# Side chains at the interface of a minibinder and a bacterial phosphorylmutase

We start with a 63-residue minibinder that lays its beta strands and neighboring loops across a mostly helical patch of its target, a probable carboxyvinyl-carboxyphosphonate phosphorylmutase from bacteria. Every structure and every change in binding here is computed, and none is measured.

The target sequence is: MSGKSQQEKAQTLLSLHTNGRLLLLPNIWNPIGARILQAKGYTAVATASAAISAALGYEDGEKIKLSTLLDILRRIANSVDVPVTADIEAGFADSIPELKETIQQVIASGVVGINIEDSLEDGSLRSVAEECERITAVRETSNSQGVHLLINARVDSFLSGEAQSKEEKIEDAIMRAGAYVEAGADCIYPIGPGDKETVIRLRQHISAPINILASPSATPLKTLQDIGINRVSFGPFVFRSCLSKFVDIVDALHDLGSYDCFAQGMMSGPDTNRFLNHEPER

The starting binder is: SSPYRVVEKEGYLFQVFETDNGRRLVIAYPADFPRSSKIPVVFFEEGETDDEAVERALAKIKA

Predicted structure:
């Protein structure tokens, strides 16, 4: 059996949010990253918009063309057997008809989930009613295509430029979360807070699966699982860690230094080729 | 946007909206927020009045 149907992959991804185990989604930006995760036993793969954009020389914020993003998504989805979920930022659309067209194309790329966020380009938030309309349009389009696209609704309450107290931001995030779930979201991603107290508060008041961004100072993964968090993502941090290693290497070479940077853990050619052509390792 | 009408009924605030795209909906929040995790969202059906949409949202709360 060469692969599961897209509908089967969509159901698998949905079940991974509700099965009582923490879903770990180190974010990737290319097919070889996806293959490495599959070979390491990861059950799903997520992209990072900032990493994809930066790898192509663009800033985050929908600066990359949608057609370029879709080509990359197709290549990633075709490279693995596990479900793929895509960060599509604010949806690359200014109108509901445009959004529906974008979602049709995203589904056609082979992905079975999305992140979609409620912030505008200027840093303000869409109103709750407007974002509910958008989430429902995504859900309706997904249903019309016969694929239950997993909607991870990113709630930007903690990132907004509005002058609000921490308590007001928590309350806004909880309010948005409740409405977005009713509008069709499967998972809520209140980006920003990683401290234990805030995470517990969000878990207590949001009934849907929750995605937390794990920054270096965030609550440890085991504790997040014990709290009942469903999904953890890592934003651009895997990508930026690779960039740091790259900088160290090129600095050493520029200074006519030793080859020690290669001796300390460089992936072998055979191992690289295994990921390009390999079924997942056990 | 802001709601054009708010109806308080049975411990809930039913906020009635019209989006820039002309679609109308009701979002129902508990008056003692956050008392409930359920926040019904009801889009208007063709020809439906504000009161009818509010009653459908209320029915979702009671279900």
């Amino acid at each position: 059996m060469s692969g599961k149907s897209q509908q089967e992959k969509a159901q698998t991804l949905l079940s991974l949010h509700t099965n009582g185990r923490l879903l770990l989604l180190p974010n990737i930006w290319n097919p070889i990253g996806a293959r490495i995760l599959q070979a390491k036993g990861y059950t799903a793969v997520a992209t990072a918009s900032a990493a994809i954009s930066a790898a192509l020389g663009y800033e985050d914020g929908e600066k990359i063309k949608l057609s370029t993003l879709l080509d990359i998504l197709r290549r990633i989805a075709n490279s693995v057997d596990v479900p793929v979920t895509a960060d599509i930022e604010a949806g690359f659309a200014d109108s509901i008809p445009e959004l529906k067209e974008t979602i049709q194309q995203v589904i056609a790329s082979g992905v079975v989930g999305i992140n979609i966020e409620d912030s505008l380009e200027d840093g303000s938030l869409r109103s709750v009613a407007e974002e509910c309309e958008r989430i429902t349009a995504v859900r309706e389009t997904s249903n019309s295509q016969g694929v239950h696209l997993l909607i991870n609704a990113r709630v930007d309450s903690f990132l907004s430029g509005e002058a609000q107290s921490k308590e007001e931001k928590i309350e806004d995030a909880i309010m948005r979360a409740g409405a977005y779930v009713e509008a069709g979201a499967d998972c809520i991603y209140p980006i920003g807070p990683g401290d234990k107290e805030t995470v517990i508060r969000l878990r207590q008041h949001i009934s849907a699966p929750i995605n937390i961004l794990a920054s270096p100072s965030a609550t440890p993964l085991k504790t997040l699982q014990d709290i009942g968090i469903n999904r953890v993502s890592f934003g651009p941090f895997v990508f930026r860690s690779c960039l740091s290693k790259f900088v160290d290497i090129v600095d050493a070479l520029h200074d006519l230094g030793s080859y020690d940077c290669f001796a300390q853990g460089m992936m072998s050619g055979p191992d690289t080729n295994r990921f390009l052509n390999h079924e997942p390792e056990r | 946007s802001s709601p054009y009408r708010v109806v308080e009924k049975e411990g809930y605030l039913f906020q009635v909206f019209e989006t820039d795209n002309g679609r109308r909906l009701v979002i129902a929040y508990p008056a003692d927020f956050p008392r409930s995790s359920k926040i019904p969202v009801v889009f208007f059906e063709e020809g439906e009045t504000d009161d009818e949409a509010v009653e459908r949202a209320l029915a979702k709360i009671k279900a």

On one side of the interface, binder residues F17, L25 and I27 gather around target A129, with I27 also reaching target V128. Binder T19 and N21 hydrogen-bond to target E133, and binder F43 rests against target E133 and T136. On the other side, binder Y29, F33 and I39 meet the target helix carrying M175. Binder V41 spans the two sides, and salt bridges join binder R23 to target E140 and binder K60 to target E182.

Each trial makes one or more substitutions in the parent, the best binder so far, and is compared with it.

Trial 1. We begin with N21→S, in a binder loop where the asparagine hydrogen-bonds to target E133. The variant is predicted to bind much more tightly and becomes the parent. Serine keeps that bond, while target E130 gains packing from binder T19 and hydrogen bonds from binder S1 and the backbone of binder D20. Farther off, binder I39 loses touch with target M175. The shorter side chain probably lets the loop settle closer to the target's glutamates.

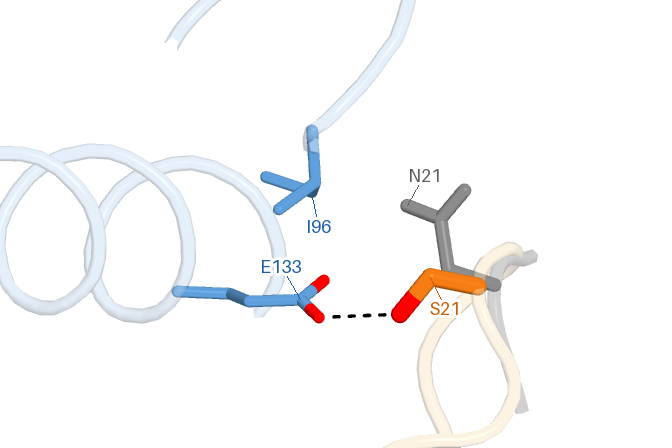
N21→S is shown with target I96 and E133, with the old side chain in gray, the new one in orange and target residues in blue. In every panel, a dashed line is a polar contact in that particular model; only those that persist from model to model count as bonds in the text.

Trial 2. L25→Y changes a leucine on the binder's third strand that lies against target A129. The substitution is computed to be strongly unfavorable, so leucine stays. No reliable bound arrangement emerges, which leaves us no new contacts to inspect. A reasonable guess is that this spot suits leucine's shape and hydrophobicity, and cannot take a larger ring tipped with a hydroxyl.

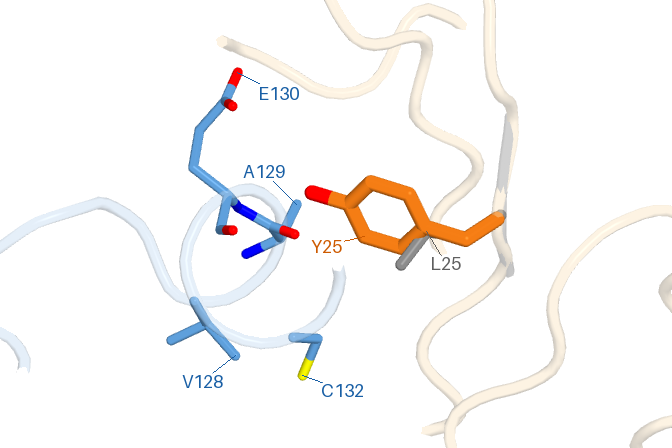
L25→Y is laid onto the parent's pose beside target V128, A129, E130 and C132.

Trial 3. On the second strand, F17→W replaces a phenylalanine that also rests on target A129. This design is predicted to bind more tightly, and we carry it forward. Tryptophan covers target S127 as well as A129. Binder S1 gives up its hydrogen bonds to target S127 and E130, and binder I39 regains target M175. The broader ring likely buries enough extra surface to outweigh bonds made by a flexible chain end.

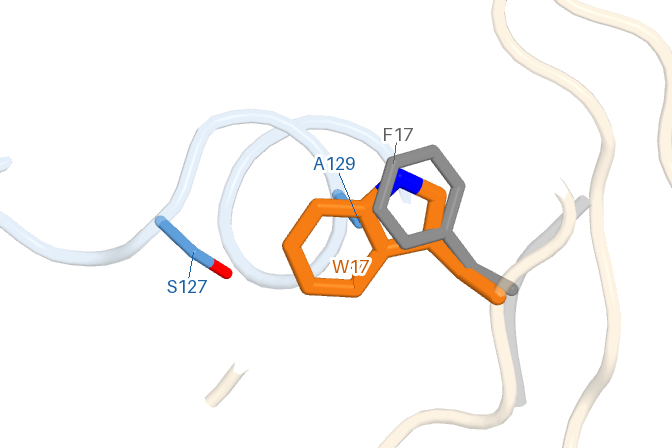
F17→W appears with target S127 and A129.

Trial 4. K38→A trims a loop lysine that only grazes target E182. Predicted binding is much weaker, and the parent keeps its lysine. Alanine makes no lasting contact, and the losses spread: binder F33 leaves target E171, binder S37 loses a hydrogen bond to the backbone of target H205, and binder K60 loses its salt bridge to target E182. The lysine may help position the loop, or supply useful positive charge near an acidic surface. Notice how little its direct contact reveals about its importance.

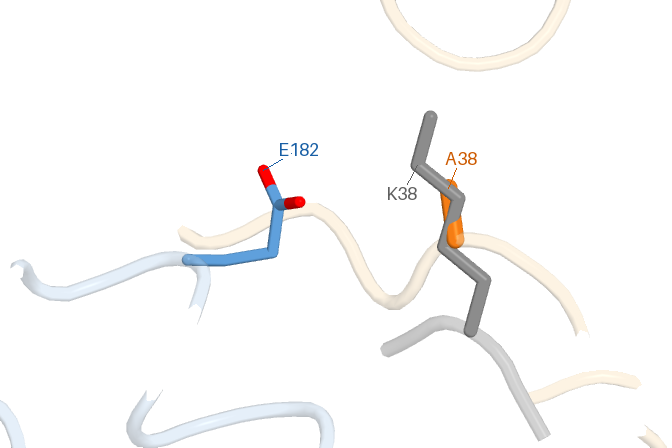
K38→A is shown beside target E182.

Trial 5. Now we take L25→I, Y29→S and V41→A together. In the parent, the leucine touches target A129, the tyrosine on the same strand touches target M175, and the fourth-strand valine meets target C132, A179 and E182. The combination is computed to be strongly unfavorable and is dropped. The binder cannot be placed with confidence. Shrinking two side chains and rebranching another plausibly spoils the hydrophobic fit, though we cannot divide the blame.

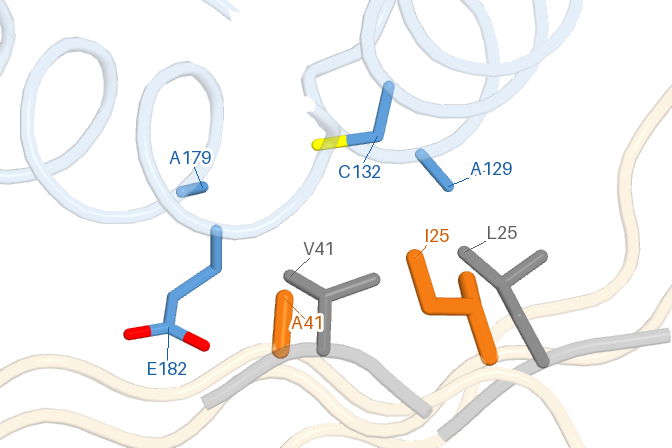
V41→A and L25→I are drawn with target A129, C132, A179 and E182.

Trial 6. This trial combines Y29→M, I39→V and P40→A. The tyrosine lies on target M175, the loop isoleucine covers target M175, G178 and A179, and the fourth-strand proline brushes target E182. The variant is predicted to bind more tightly, so all three substitutions enter the parent. Methionine only skims target M175, valine keeps target G178 and A179, and alanine remains marginal. Elsewhere, binder W17 reaches target V128, binder T19 reaches target A129, and binder S37 gains a hydrogen bond to target H205, while binder F33 and V41 lose target E171 and C132, respectively. The binder seems to reseat itself, but no single substitution can take the credit.

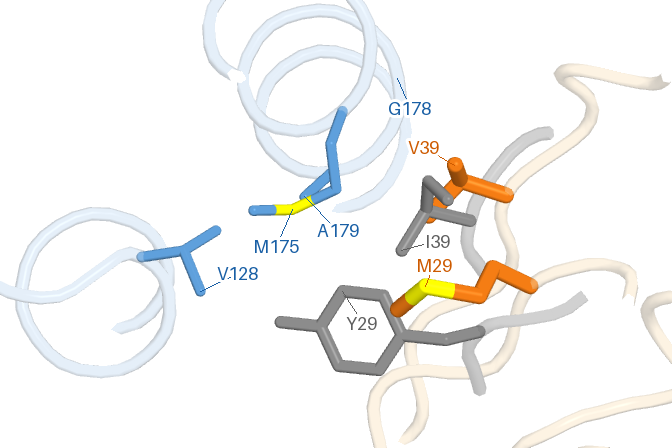
I39→V and Y29→M appear with target V128, M175, G178 and A179.

Trial 7. V6→I, E45→R and E52→Q alter the binder's first strand, a loop and its helix, at positions with no persistent target contact. Predicted binding is essentially unchanged, and the parent stands. The new side chains also stay clear of the target, which probably explains why even a sizable shift in charge goes unnoticed.

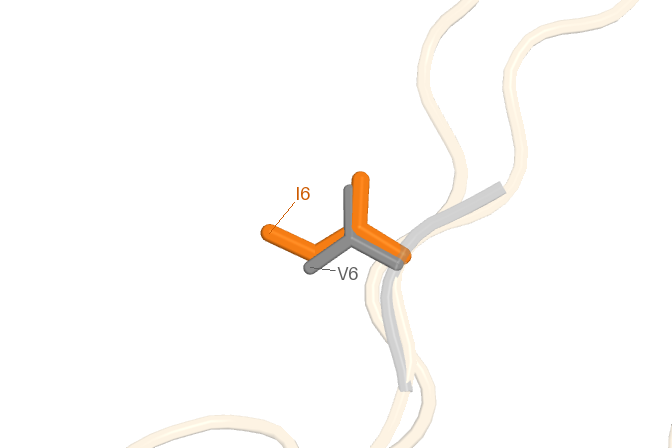
V6→I is shown with no target residue near enough to draw.

Trial 8. T19→N concerns a second-strand threonine that sits against target A129, E130 and E133 and hydrogen-bonds to the last of these. The substitution is computed to be about neutral, so threonine remains. Asparagine preserves the bond to target E133 and adds another to the backbone of target A129, but both it and binder D20 lose contacts with target E130. The gains and losses appear to cancel.

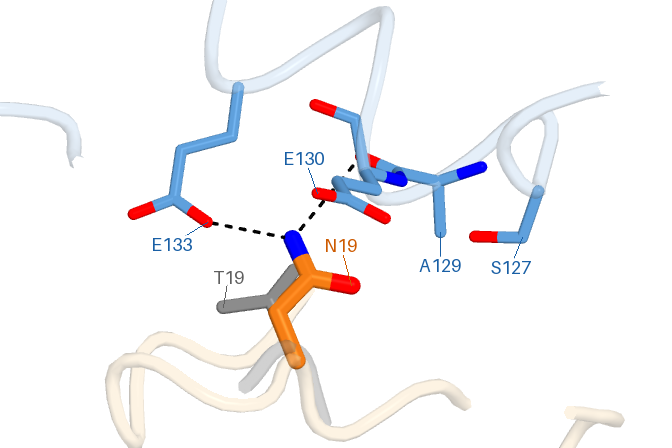
T19→N is drawn among target S127, A129, E130 and E133.

Trial 9. K62→R exchanges a lysine in the binder's helix that has no regular contact with the target. The variant is predicted to bind about as well as the parent and is not adopted. Arginine keeps the charge and likewise finds no partner, so the interface presumably feels little difference.

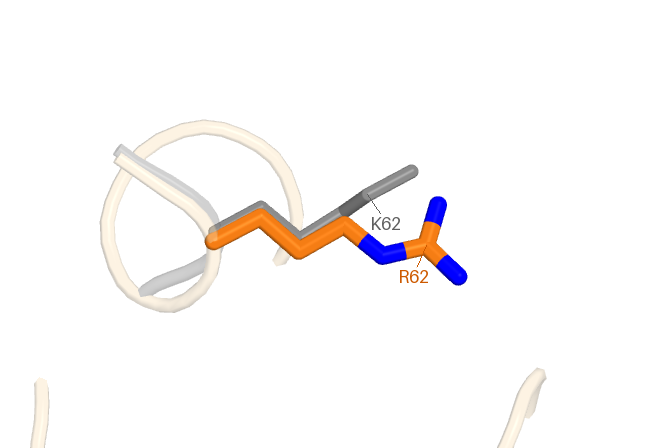
K62→R is shown without target residues, none being close enough to include.

Trial 10. Next come W17→M, R35→T and V39→Q. The tryptophan spans target S127, V128 and A129, the loop arginine just reaches target H205, and the valine sits on target G178 and A179. This design is predicted to bind much more weakly, and we set it aside. Methionine retains only target A129, and threonine still grazes target H205. Glutamine meets target M175 and G178, hydrogen-bonding to the former's backbone, but leaves target A179. Binder S1 recovers its earlier hydrogen bonds, while binder S37 and V41 lose bonds to target H205 and E182, respectively. Lost nonpolar packing is a likely cause, although the substitutions cannot be separated here.

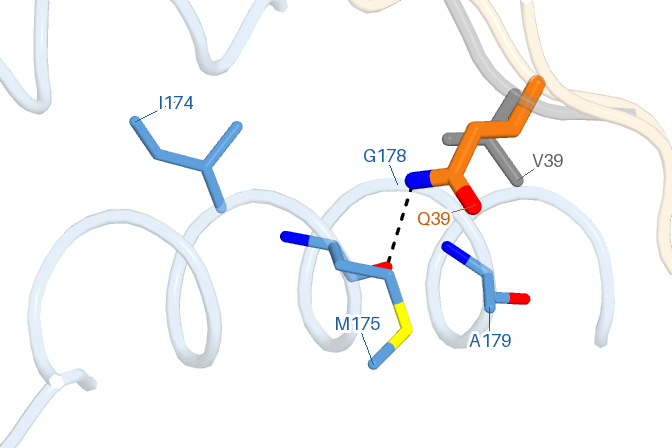
V39→Q appears with target I174, M175, G178 and A179.

Trial 11. W17→K, on its own, replaces the ring lying over target S127, V128 and A129. The change is computed to be unfavorable, and tryptophan stays. Lysine touches only target A129, as methionine and phenylalanine do. Taken together, these variants suggest that the position rewards broad, flat coverage, which a slender charged chain cannot supply even with target glutamates nearby.

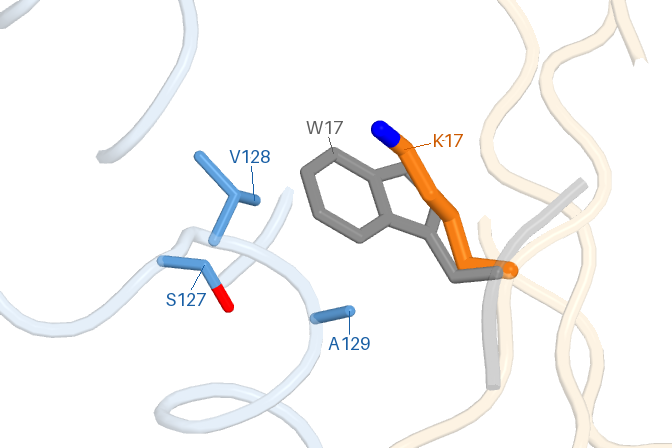
W17→K is shown against target S127, V128 and A129.

Trial 12. With V39→R we return to the valine resting on target G178 and A179. The variant is predicted to bind far more weakly, so we keep the parent. Arginine holds those contacts and adds target M175, and binder R35 forms a salt bridge with target E171. However, binder F33 comes off target I174 and M175, and binder W17 comes off target V128. Glycine and alanine allow a close approach to a helix, and a long charged side chain here probably pushes other hydrophobic contacts apart.

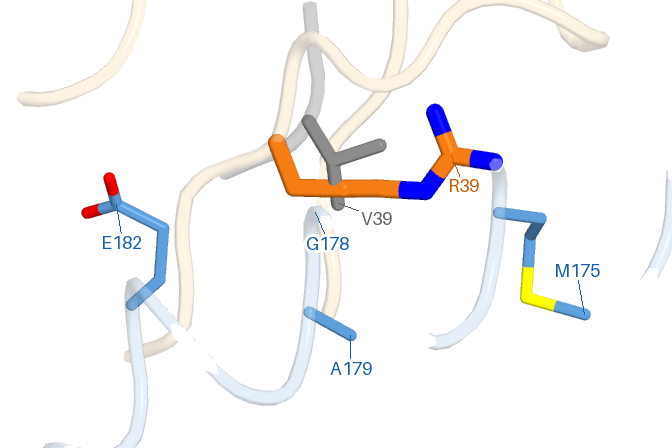
V39→R is drawn with target M175, G178, A179 and E182.

Trial 13. D20→S changes a loop aspartate that leans on target E130 and hydrogen-bonds to it through the binder's backbone, bringing like charges close together. Computed binding hardly moves, and aspartate is retained. Serine keeps the backbone bond, adds a side-chain bond and removes the repulsion, but gives up the packing. Perhaps water already screens these charges, leaving little to gain.

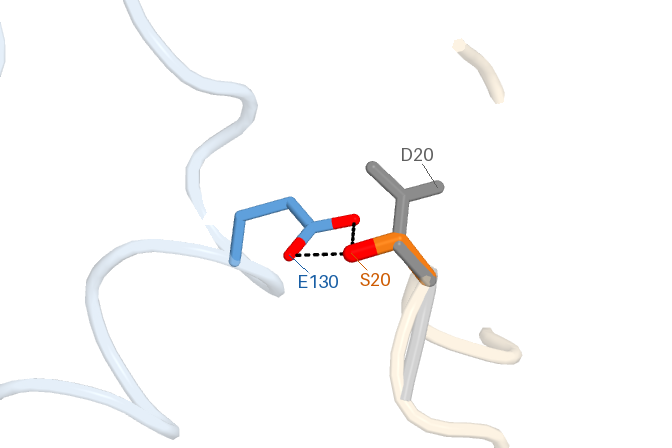
D20→S is shown next to target E130.

Trial 14. Here T19→N, L25→N and R35→T come together. The threonine contacts target A129, E130 and E133, the leucine lies on target A129, and the arginine skims target H205. The set is computed to be strongly unfavorable and is not kept. Both asparagines touch target A129 and hydrogen-bond to its backbone, and the new threonine stays peripheral. Meanwhile, binder W17 loses target V128, and binder D20 loses its bond and packing with target E130. Since T19→N alone is about neutral, suspicion falls on burying a polar amide in leucine's place, though R35→T may contribute.

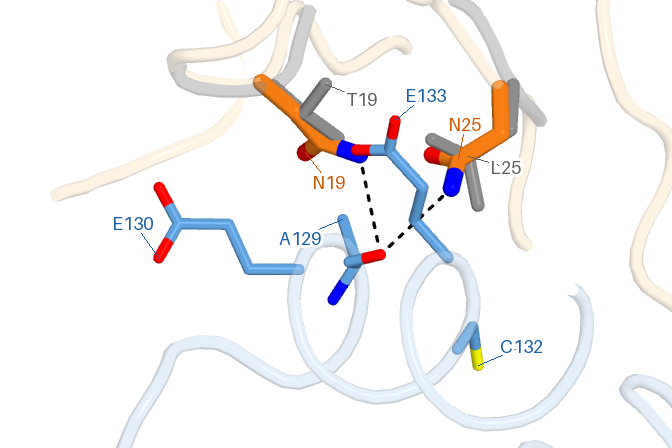
T19→N and L25→N appear with target A129, E130, C132 and E133.

Trial 15. F43→V acts on the fourth strand, where the parent's phenylalanine lies across target C132, E133 and T136. This variant is predicted to bind more weakly, so phenylalanine stays. Valine makes no sustained contact, and binder I27 also slips off target A129. Being hydrophobic is apparently not enough here, because the side chain must also reach the helix.

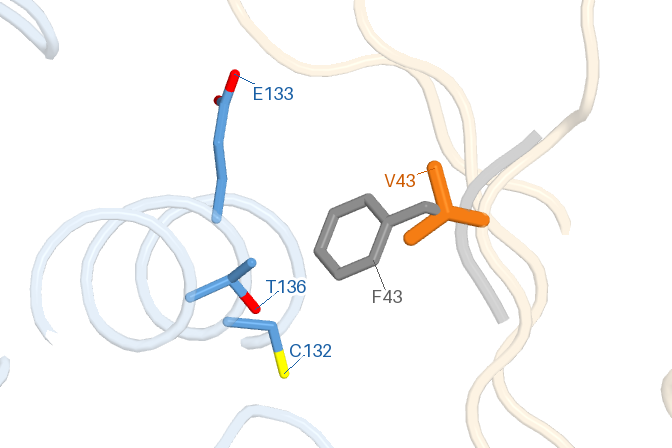
F43→V is shown with target C132, E133 and T136.

Trial 16. Consider L25→Q, V41→E and F43→Y. The leucine touches target A129, and the phenylalanine covers target C132, E133 and T136. The valine meets target A179 and E182, with its backbone hydrogen-bonded to the latter. Predicted binding is far weaker, and the parent is unchanged. There is no trustworthy pose from which to read contacts. All three substitutions make a nonpolar face more polar, and the new glutamate could repel target E182, but their separate effects are unknown.

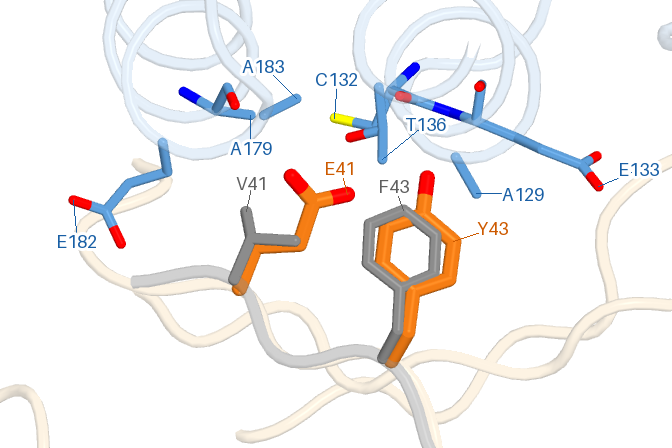
V41→E and F43→Y are laid onto the parent's pose near target A129, C132, E133, T136, A179, E182 and A183.

Trial 17. F33→P, S37→V and V39→I all fall in one binder loop. The phenylalanine rests on target I174 and M175, the serine hydrogen-bonds to the side chain and backbone of target H205, and the valine covers target G178 and A179. The combination is computed to be unfavorable and is left behind. Proline and the new valine both lose hold of the target, while isoleucine keeps its position's contacts. Binder W17 also loses target V128, and binder V41 loses its bond to target E182. Losing the loop's aromatic and polar anchors is a plausible explanation, though neither is tested alone.

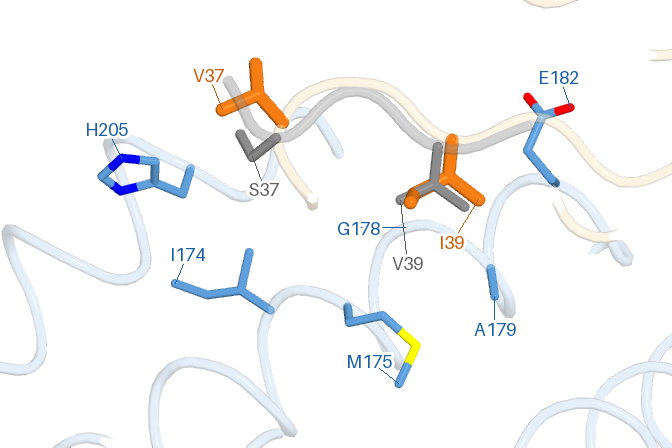
V39→I and S37→V are drawn with target I174, M175, G178, A179, E182 and H205.

The best design overall is the one from trial 6, carrying F17→W, N21→S, Y29→M, I39→V and P40→A. It is predicted to bind much more tightly than the starting design, and its interface is modelled with confidence.

Its sequence is: SSPYRVVEKEGYLFQVWETDSGRRLVIAMPADFPRSSKVAVVFFEEGETDDEAVERALAKIKA

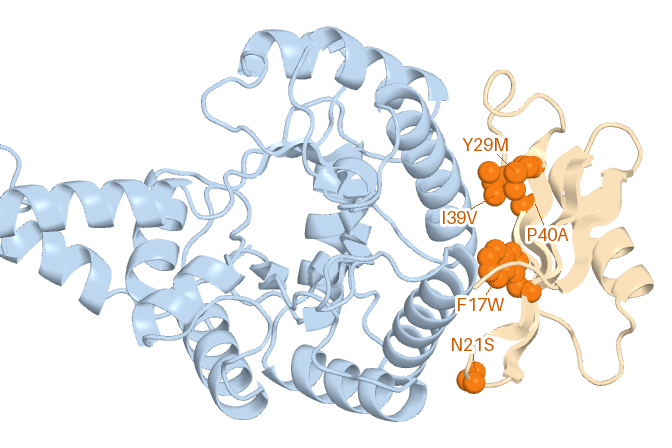
The whole final complex shows the target in pale blue and the binder in pale orange, with side chains that differ from the start as orange spheres.

So what does this target want from a binder? The predictions favor a closely fitted hydrophobic face. On the binder, that means a broad aromatic at 17 over target S127 to A129, leucine at 25, and a ring at 43 that reaches target C132 to T136. Binder position 39 suits a compact nonpolar side chain against target G178 and A179. Binder F33 and V41 extend this face, although they are varied only in combinations.

Around that face, the predictions favor serine at binder position 21 beside target E133, and lysine at binder position 38 despite its faint contact. The best design also keeps hydrogen bonds from binder T19 to target E133 and from binder S37 to target H205, along with the salt bridges of binder R23 and K60, which are never varied.

The changes to avoid, by these predictions, are a bulky or polar residue at binder position 25, a long charged one at 39, and loss of the rings at 17 and 43. Substitutions away from the interface make little computed difference, and added hydrogen bonds or salt bridges bring no predicted gain in the variants that give up core hydrophobic packing for them.